# Mutating a nanobody against an HMA domain-containing protein

The target is an HMA domain-containing protein from Methylobacteriaceae.

Target sequence: MSDRPKASLSKVTFTVPGMICDGCAEKVRDAVLGVPGVHQAKPSTWHKRVTVTFEASRIEPGQIRSALDSAGFETGAVRP

Starting nanobody (numbered sequentially, not by an antibody scheme): QVQLVESGGGLVQAGDSLRLACAASGITGYIAYTGWFRQAPGKEREYIARIYVSTGSTYYADSVKGRYTISRDNAKNTAYLQMNSLKPEDTANYYCAARVVTYDDGEYYAEEYWGQGTQVTVSS

Predicted starting complex, target first:
Amino acid sequence: MSDRPKASLSKVTFTVPGMICDGCAEKVRDAVLGVPGVHQAKPSTWHKRVTVTFEASRIEPGQIRSALDSAGFETGAVRP
Amino acid sequence: QVQLVESGGGLVQAGDSLRLACAASGITGYIAYTGWFRQAPGKEREYIARIYVSTGSTYYADSVKGRYTISRDNAKNTAYLQMNSLKPEDTANYYCAARVVTYDDGEYYAEEYWGQGTQVTVSS
Repeated sequence: MSDRPKASLSKVTFTVPGMICDGCAEKVRDAVLGVPGVHQAKPSTWHKRVTVTFEASRIEPGQIRSALDSAGFETGAVRP
Repeated sequence: QVQLVESGGGLVQAGDSLRLACAASGITGYIAYTGWFRQAPGKEREYIARIYVSTGSTYYADSVKGRYTISRDNAKNTAYLQMNSLKPEDTANYYCAARVVTYDDGEYYAEEYWGQGTQVTVSS
């Protein structure tokens, strides 16, 4: 059995200036994918951004930002 | 295919303890966290405990904090929920959940799976 929602998915991109290496990108990945309702993550150390696909009916982008903050990463908002 | 199998449920009296186990198999990526949710008759599902595999960090709902302990045996891909000081209000179907991460072409995907549940009944 799996959590396969029918709700529409949304994307948001966060600027993460502290994501400067592969190890940081792994921590960013784990932080965002650990939020229930997040389906995909694409971190980029080159652009210092993470693009997150999530269930907009279940979570808000602010919850994803809070997970990044708790993992030690300051974020700037990039429009969804 | 991912399978989660719960065990350890049963009928107990108020104040008793139970230990639930959740065995995971068929994992093709990695587990971000294992957790438990419960659902009592006529109530909404309640996510009650979570343990993150890479950090060991835990989360507990206020309703169980201090009474329940989640742990994990990484070698066996098994999570445990130790439930102490059980109350009649804890009566519910308990479901193990796992958040599985896979990688494809530069992107990480997460999906949550759960088992069929194990019944815990606490009589007063």

All structures and effects on binding here are a prediction model's presumably reasonable guesses, not measurements.

## Step 1

Q: The binder's Tyr103, in CDR3, has no lasting contact with the target. What does Y103E do?

A: It ranks better and becomes the parent sequence. Glu103 makes no lasting contact either, so the contacts do not explain the gain.

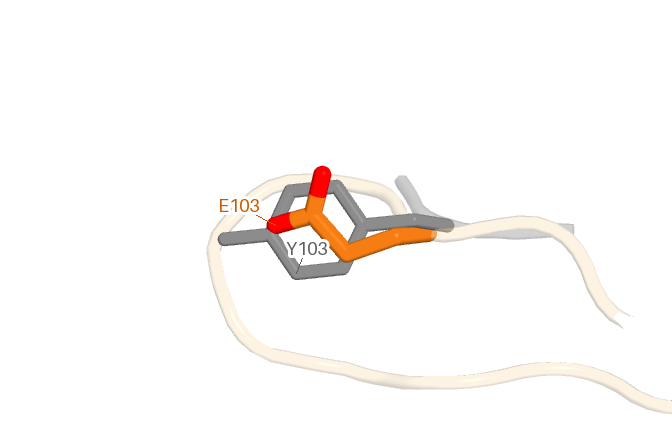
Y103E, with the old side chain gray and the new one orange; target residues, blue in these close-ups, are too distant to appear. Each close-up shows one of several predicted models, with close polar atoms joined by dashes; a bond that most other predictions lack is treated as absent in the text.

## Step 2

Q: Arg99 in CDR3 hydrogen-bonds to the backbone of the target's Leu33, Val35 and Val38, where a helix runs into a loop. How does R99D fare?

A: It ranks far worse, and the model cannot place the binder reliably. Short, negative aspartate probably cannot stand in for arginine as a donor to backbone carbonyls, and may repel them.

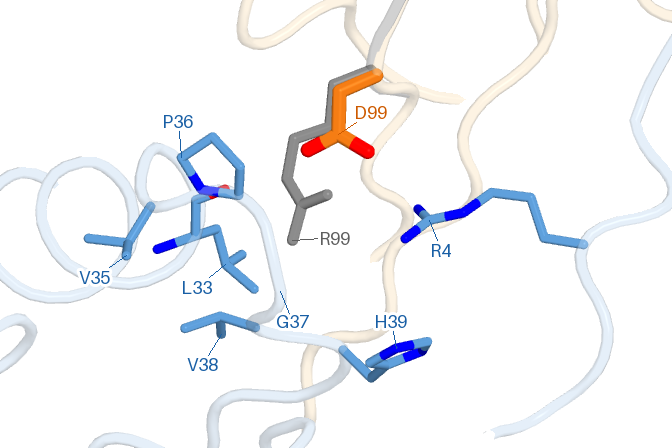
R99D laid onto the parent's pose, near target Leu33, Val35 and Val38.

## Step 3

Q: What if those Arg99 backbone bonds meet a hydrophobic mutation, R99I?

A: The ranking is about level, and the parent stays. The pose shifts, with Ile99 resting on target Gly34. Binder Tyr30 and Tyr33 gain contacts with target Asp30, while binder Tyr52 leaves target Gly34 and Trp114 leaves target Met1. The new contacts may offset the lost ones.

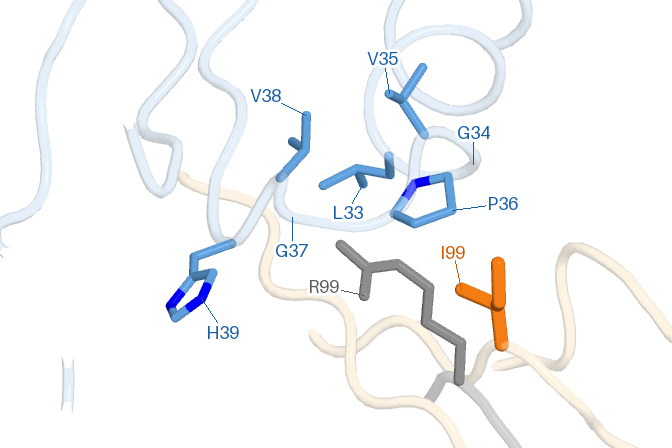
R99I beside the target stretch from Leu33 to His39.

## Step 4

Q: Tyr30 in CDR1 hydrogen-bonds to Arg29 and Asp30 of the target helix and lies against that arginine. What comes of Y30H?

A: The mutation is predicted to diminish binding. His30 keeps only the bond to target Asp30, so the smaller ring seems unable to engage both residues.

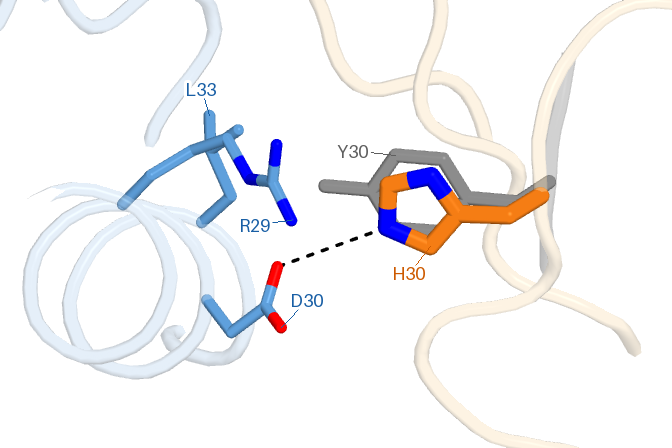
Y30H with target Arg29, Asp30 and Leu33.

## Step 5

Q: Glu107 in CDR3 lies against Lys42 on the target strand. Does E107H change anything?

A: The ranking hardly moves, and Glu107 stays. His107 touches target Gln40 as well as Lys42, which suggests that a negative charge is not essential here.

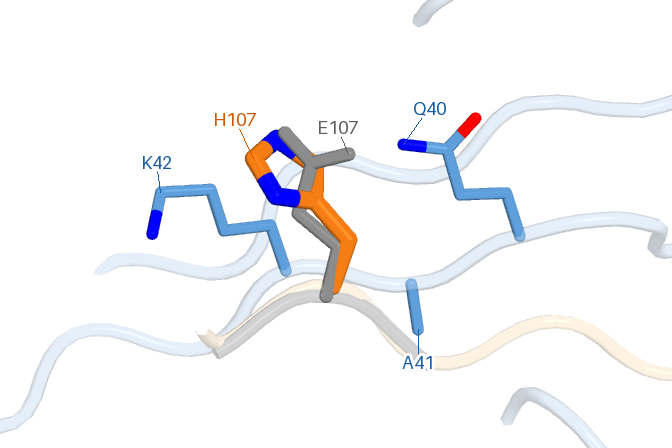
E107H with target Gln40, Ala41 and Lys42.

## Step 6

Q: Tyr52 in CDR2 covers target Gly34 and hydrogen-bonds to its backbone. What is the effect of Y52D?

A: By the model, this variant is far less likely to bind, and its placement is uncertain. Glycine leaves a flat patch that a ring can cover, and a small, charged side chain probably suits it poorly.

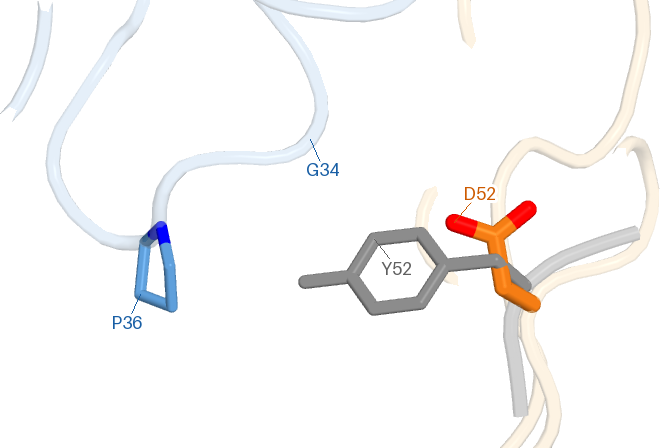
Y52D with target Gly34 and Pro36.

## Step 7

Q: In CDR3, Tyr109 rests on target Gln40, and Ala110 pairs backbone to backbone with target His39. How do Y109Q and A110T do together?

A: The pair ranks worse, with no dependable binding arrangement. Losing the ring or crowding the backbone pairing with branched threonine could be responsible, but the two effects cannot be separated.

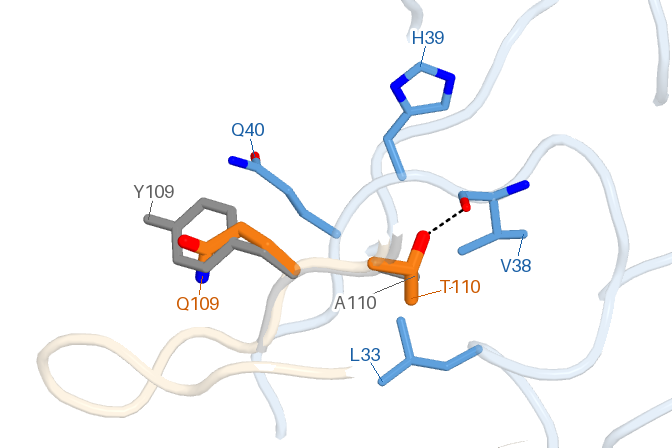
Y109Q and A110T with target Leu33, Val38, His39 and Gln40.

## Step 8

Q: Binder Tyr52 sits over target Gly34, and binder Glu107 against target Lys42. What happens with Y52I plus E107D?

A: Predicted binding diminishes sharply, and the model settles on no clear complex. Removing the ring at 52 would echo step 6, though the shorter acid at 107 may also contribute.

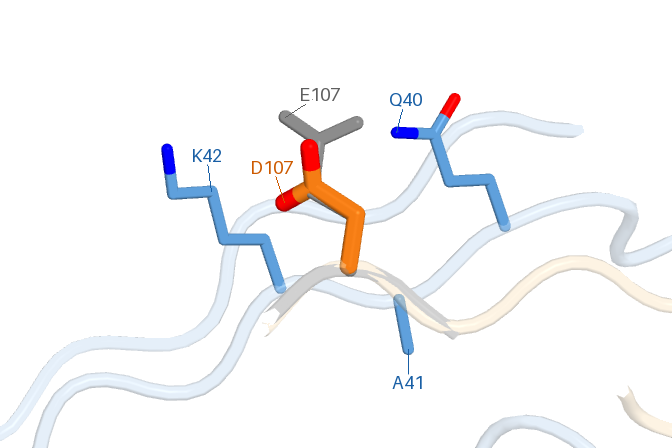
E107D, one of the two mutations, with target Gln40, Ala41 and Lys42.

## Step 9

Q: Arg50 in CDR2 only grazes Pro36 in the target loop. What does R50K, which keeps the charge, do?

A: It ranks far worse and leaves the binder's position in doubt. So faint a contact does not explain this; arginine may instead support the binder's own loops.

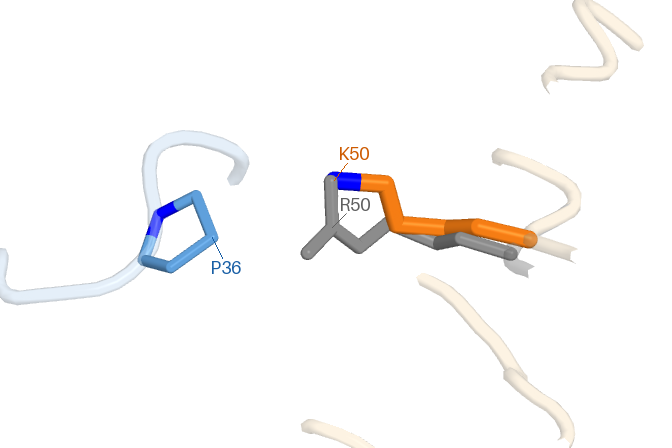
R50K with target Pro36.

## Step 10

Q: Tyr108 in CDR3 lies against target Arg29 and Pro43, and its backbone bonds to that of target Ala41. How does Y108W compare?

A: It ranks about the same and is not carried forward. Trp108 preserves these contacts, and binder Tyr109 gains a hydrogen bond to target Gln40. Either aromatic side chain appears able to span the helix and strand.

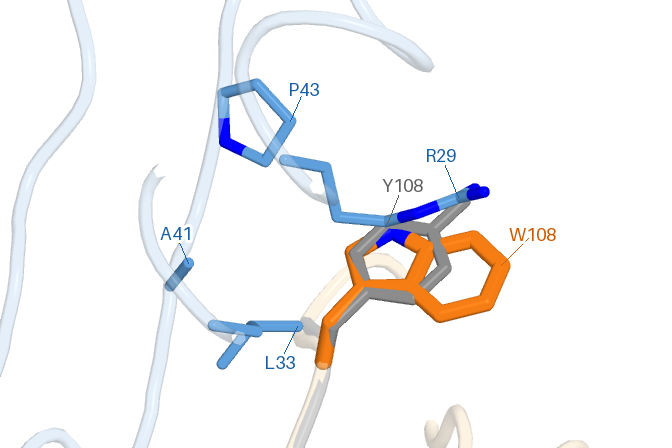
Y108W with target Arg29, Leu33, Ala41 and Pro43.

## Step 11

Q: Binder Arg50 brushes target Pro36, while binder Arg99 bonds to the backbone of target Leu33, Val35 and Val38. What about R50H with R99N?

A: The model finds binding far less likely and offers no trustworthy pose. Both positions have already proved sensitive on their own, so either mutation could account for it.

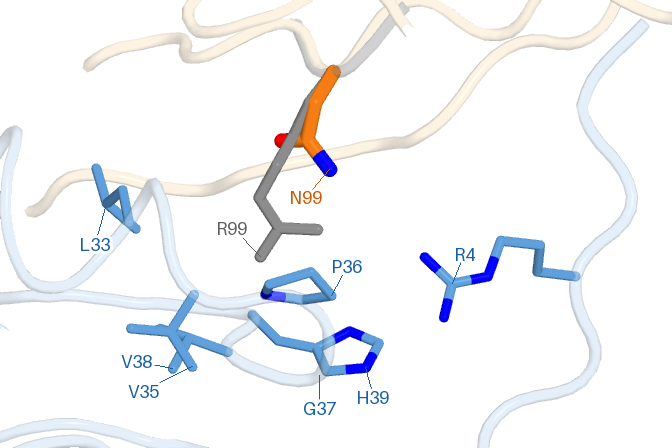
R99N, one of the two mutations, laid onto the parent's pose near target Leu33, Val35 and Val38.

## Step 12

Q: With Arg99 still bonding to that target backbone in the parent sequence, where does R99L land?

A: It ranks far worse, without a reliable placement. Leucine cannot make arginine's side-chain hydrogen bonds, but neither can isoleucine, which held level. Perhaps only isoleucine's shape fits the shifted pose; the contacts leave this unresolved.

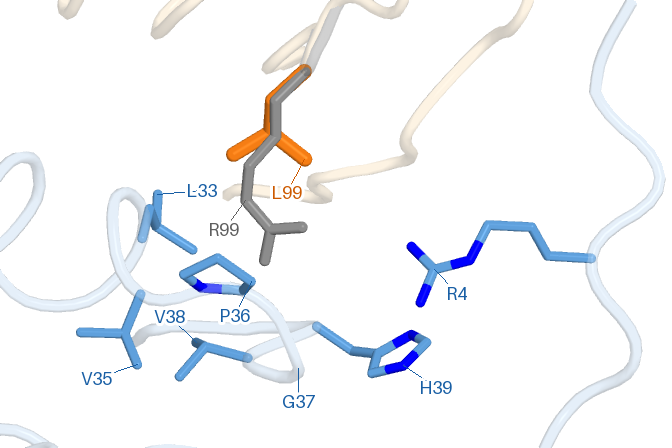
R99L laid onto the parent's pose, near target Leu33, Val35 and Val38.

## Step 13

Q: Ala32 in CDR1 makes no persistent target contact. What follows from A32L?

A: It is predicted to boost binding greatly and joins Y103E in the parent sequence. Leu32 reaches Asp30 and Leu33 on the target helix, probably filling space that alanine left empty and burying hydrophobic surface. The gain comes even though binder Tyr52 loses its hold on target Gly34, and Trp114 its contact with target Met1.

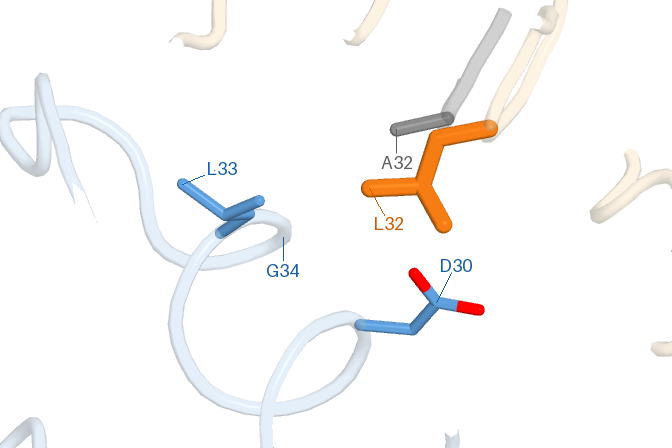
A32L with target Asp30, Leu33 and Gly34.

## Step 14

Q: Binder Tyr52 now just skims target Gly34. What does removing its hydroxyl with Y52F do?

A: Predicted binding is essentially unchanged, and Tyr52 stays. Phe52 skims the glycine in the same way, so the hydroxyl seems dispensable in this parent. The ring may still matter, although ringless residues were tried only before A32L.

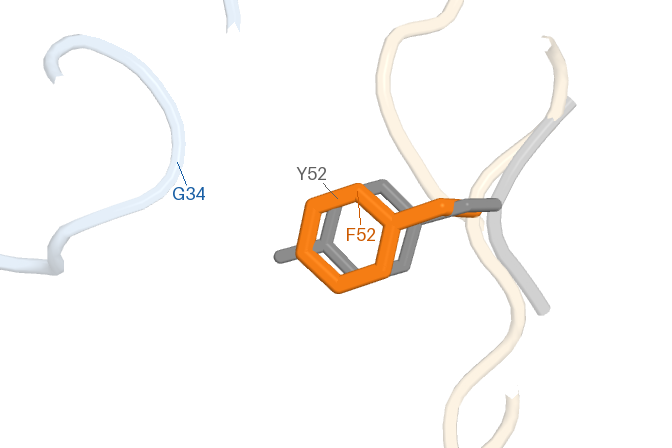
Y52F with target Gly34.

## Step 15

Q: Binder Tyr108 still spans target Arg29 and Pro43 and pairs with the backbone of target Ala41. How does Y108I rank?

A: It ranks far worse, and the model is unsure where the binder sits. Hydrophobicity alone appears insufficient, as isoleucine lacks the broad face shared by tyrosine and tryptophan.

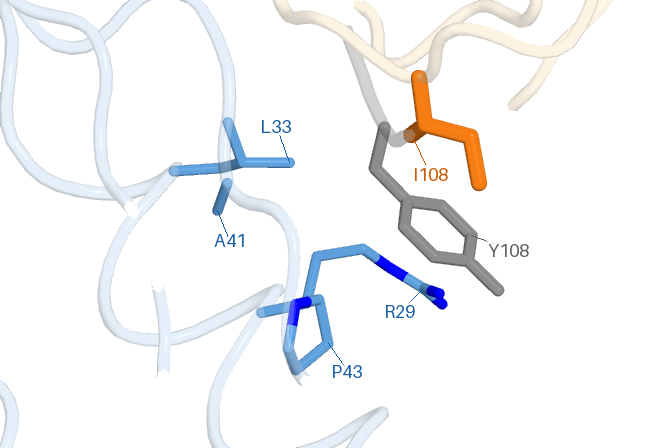
Y108I with target Arg29, Leu33, Ala41 and Pro43.

## Step 16

Q: Y108D puts an acid where that same tyrosine meets target Arg29 and Pro43. What is the result?

A: Binding becomes far less likely, by the model, and no convincing complex emerges. Any attraction to target Arg29 apparently cannot replace the ring's coverage.

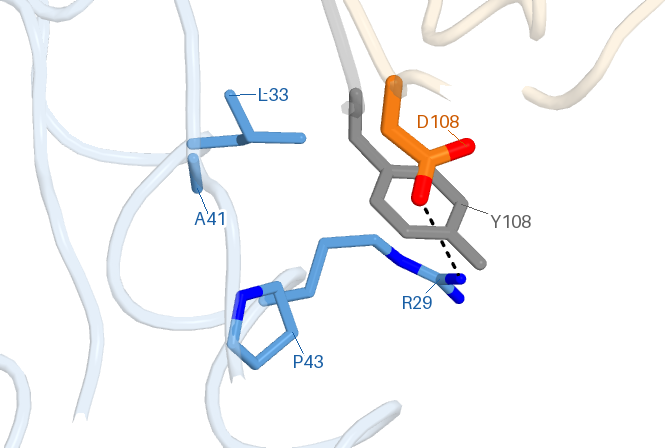
Y108D with target Arg29, Leu33, Ala41 and Pro43.

## Step 17

Q: Binder Leu32 nestles against target Asp30 and Leu33. What does the larger side chain of L32F bring?

A: The ranking falls steeply. Phe32 keeps both contacts and adds target Gly34, but binder Tyr30 no longer lies against target Arg29, nor binder Ala110 against target Leu33. The ring probably overfills the space and disturbs contacts on either side.

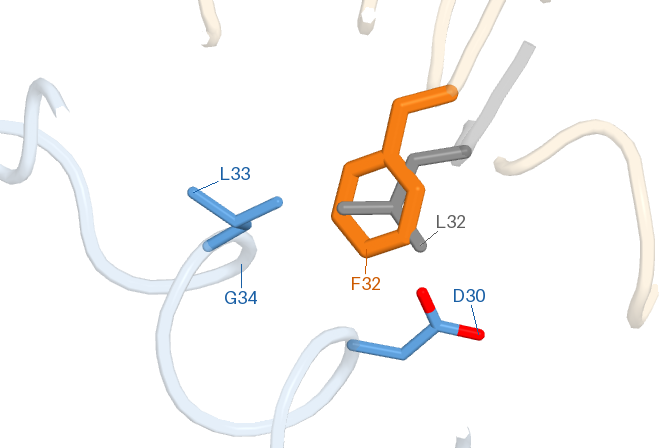
L32F with target Asp30, Leu33 and Gly34.

## Step 18

Q: Neither Val53 in CDR2 nor Glu112 in CDR3 stays in contact with the target. How do V53T and E112D fare as a pair?

A: They rank better, and both enter the parent sequence. Neither new residue holds a target contact, but binder Tyr33 gains a hydrogen bond to the backbone of target Gly34. The benefit may be indirect and cannot be assigned to one mutation.

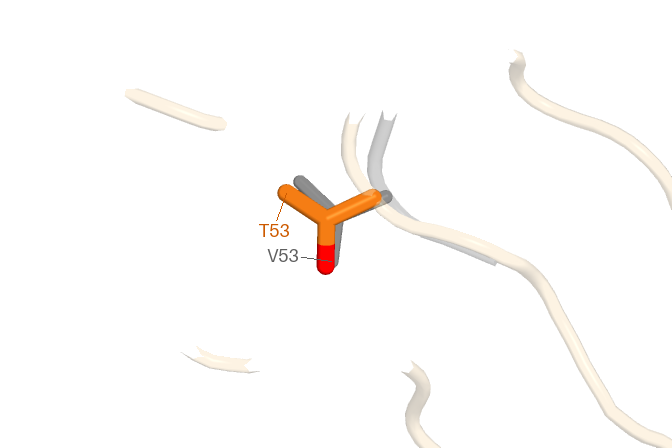
V53T, one of the two mutations, with no target residue near enough to draw.

## Step 19

Q: Binder Arg99 now bonds to the backbone of target Leu33 and Val38. Binder Ala110 touches target Leu33 and pairs with the backbone of target His39. What do R99M and A110L do?

A: Together they are predicted to diminish binding severely, and the pose becomes uncertain. Methionine gives up arginine's hydrogen bonds and leucine may crowd the strand pairing, but their shares are unknown.

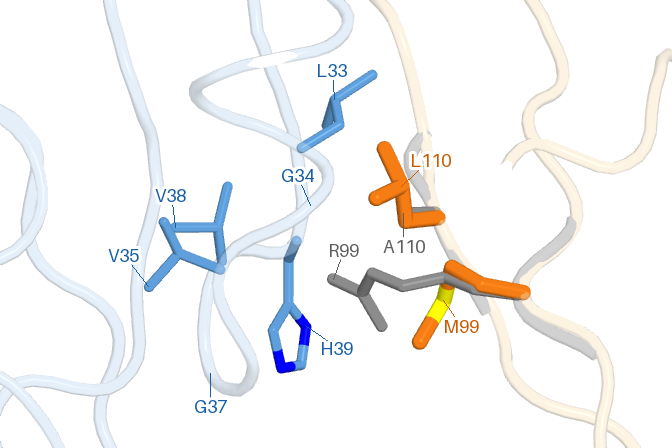
R99M and A110L laid onto the parent's pose, near target Leu33, Val38 and His39.

## What the target wants

The best design is the parent sequence from step 18, carrying A32L, V53T, Y103E and E112D. It ranks far better than the start, and the model is confident of its interface.

Final sequence: QVQLVESGGGLVQAGDSLRLACAASGITGYILYTGWFRQAPGKEREYIARIYTSTGSTYYADSVKGRYTISRDNAKNTAYLQMNSLKPEDTANYYCAARVVTEDDGEYYAEDYWGQGTQVTVSS

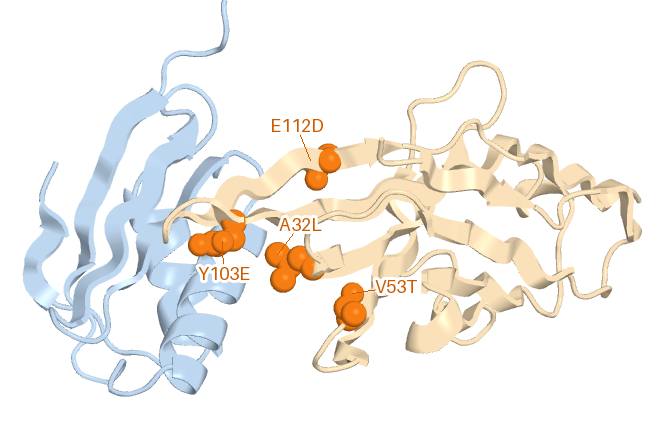
The final complex, with the target pale blue, the binder pale orange and the mutated side chains as orange spheres.

Along the target helix, the predictions favor close coverage by CDR1. Binder Tyr30 engages target Arg29 and Asp30, and binder Tyr33 covers target Gly34. Position 32 does best with leucine against target Asp30 and Leu33, with alanine apparently too small and phenylalanine too large. Binder Val101 and Ala110 also meet target Leu33.

Where the helix ends, they favor binder Arg99 bonding to the target backbone; only isoleucine matched it, in a shifted pose. Along the target strand, they favor backbone pairing through binder positions 108 and 110, with a large aromatic at 108 across target Arg29 and Pro43. Tyr109 and a small Ala110 look worth keeping, though neither was changed alone, while position 107 accepts glutamate or histidine.

The predictions argue against acids at binder positions 52, 99 and 108, histidine at 30, leucine at 99 and isoleucine at 108. They also favor keeping Arg50 and a ring at 52, despite how little these touch the target in the final design.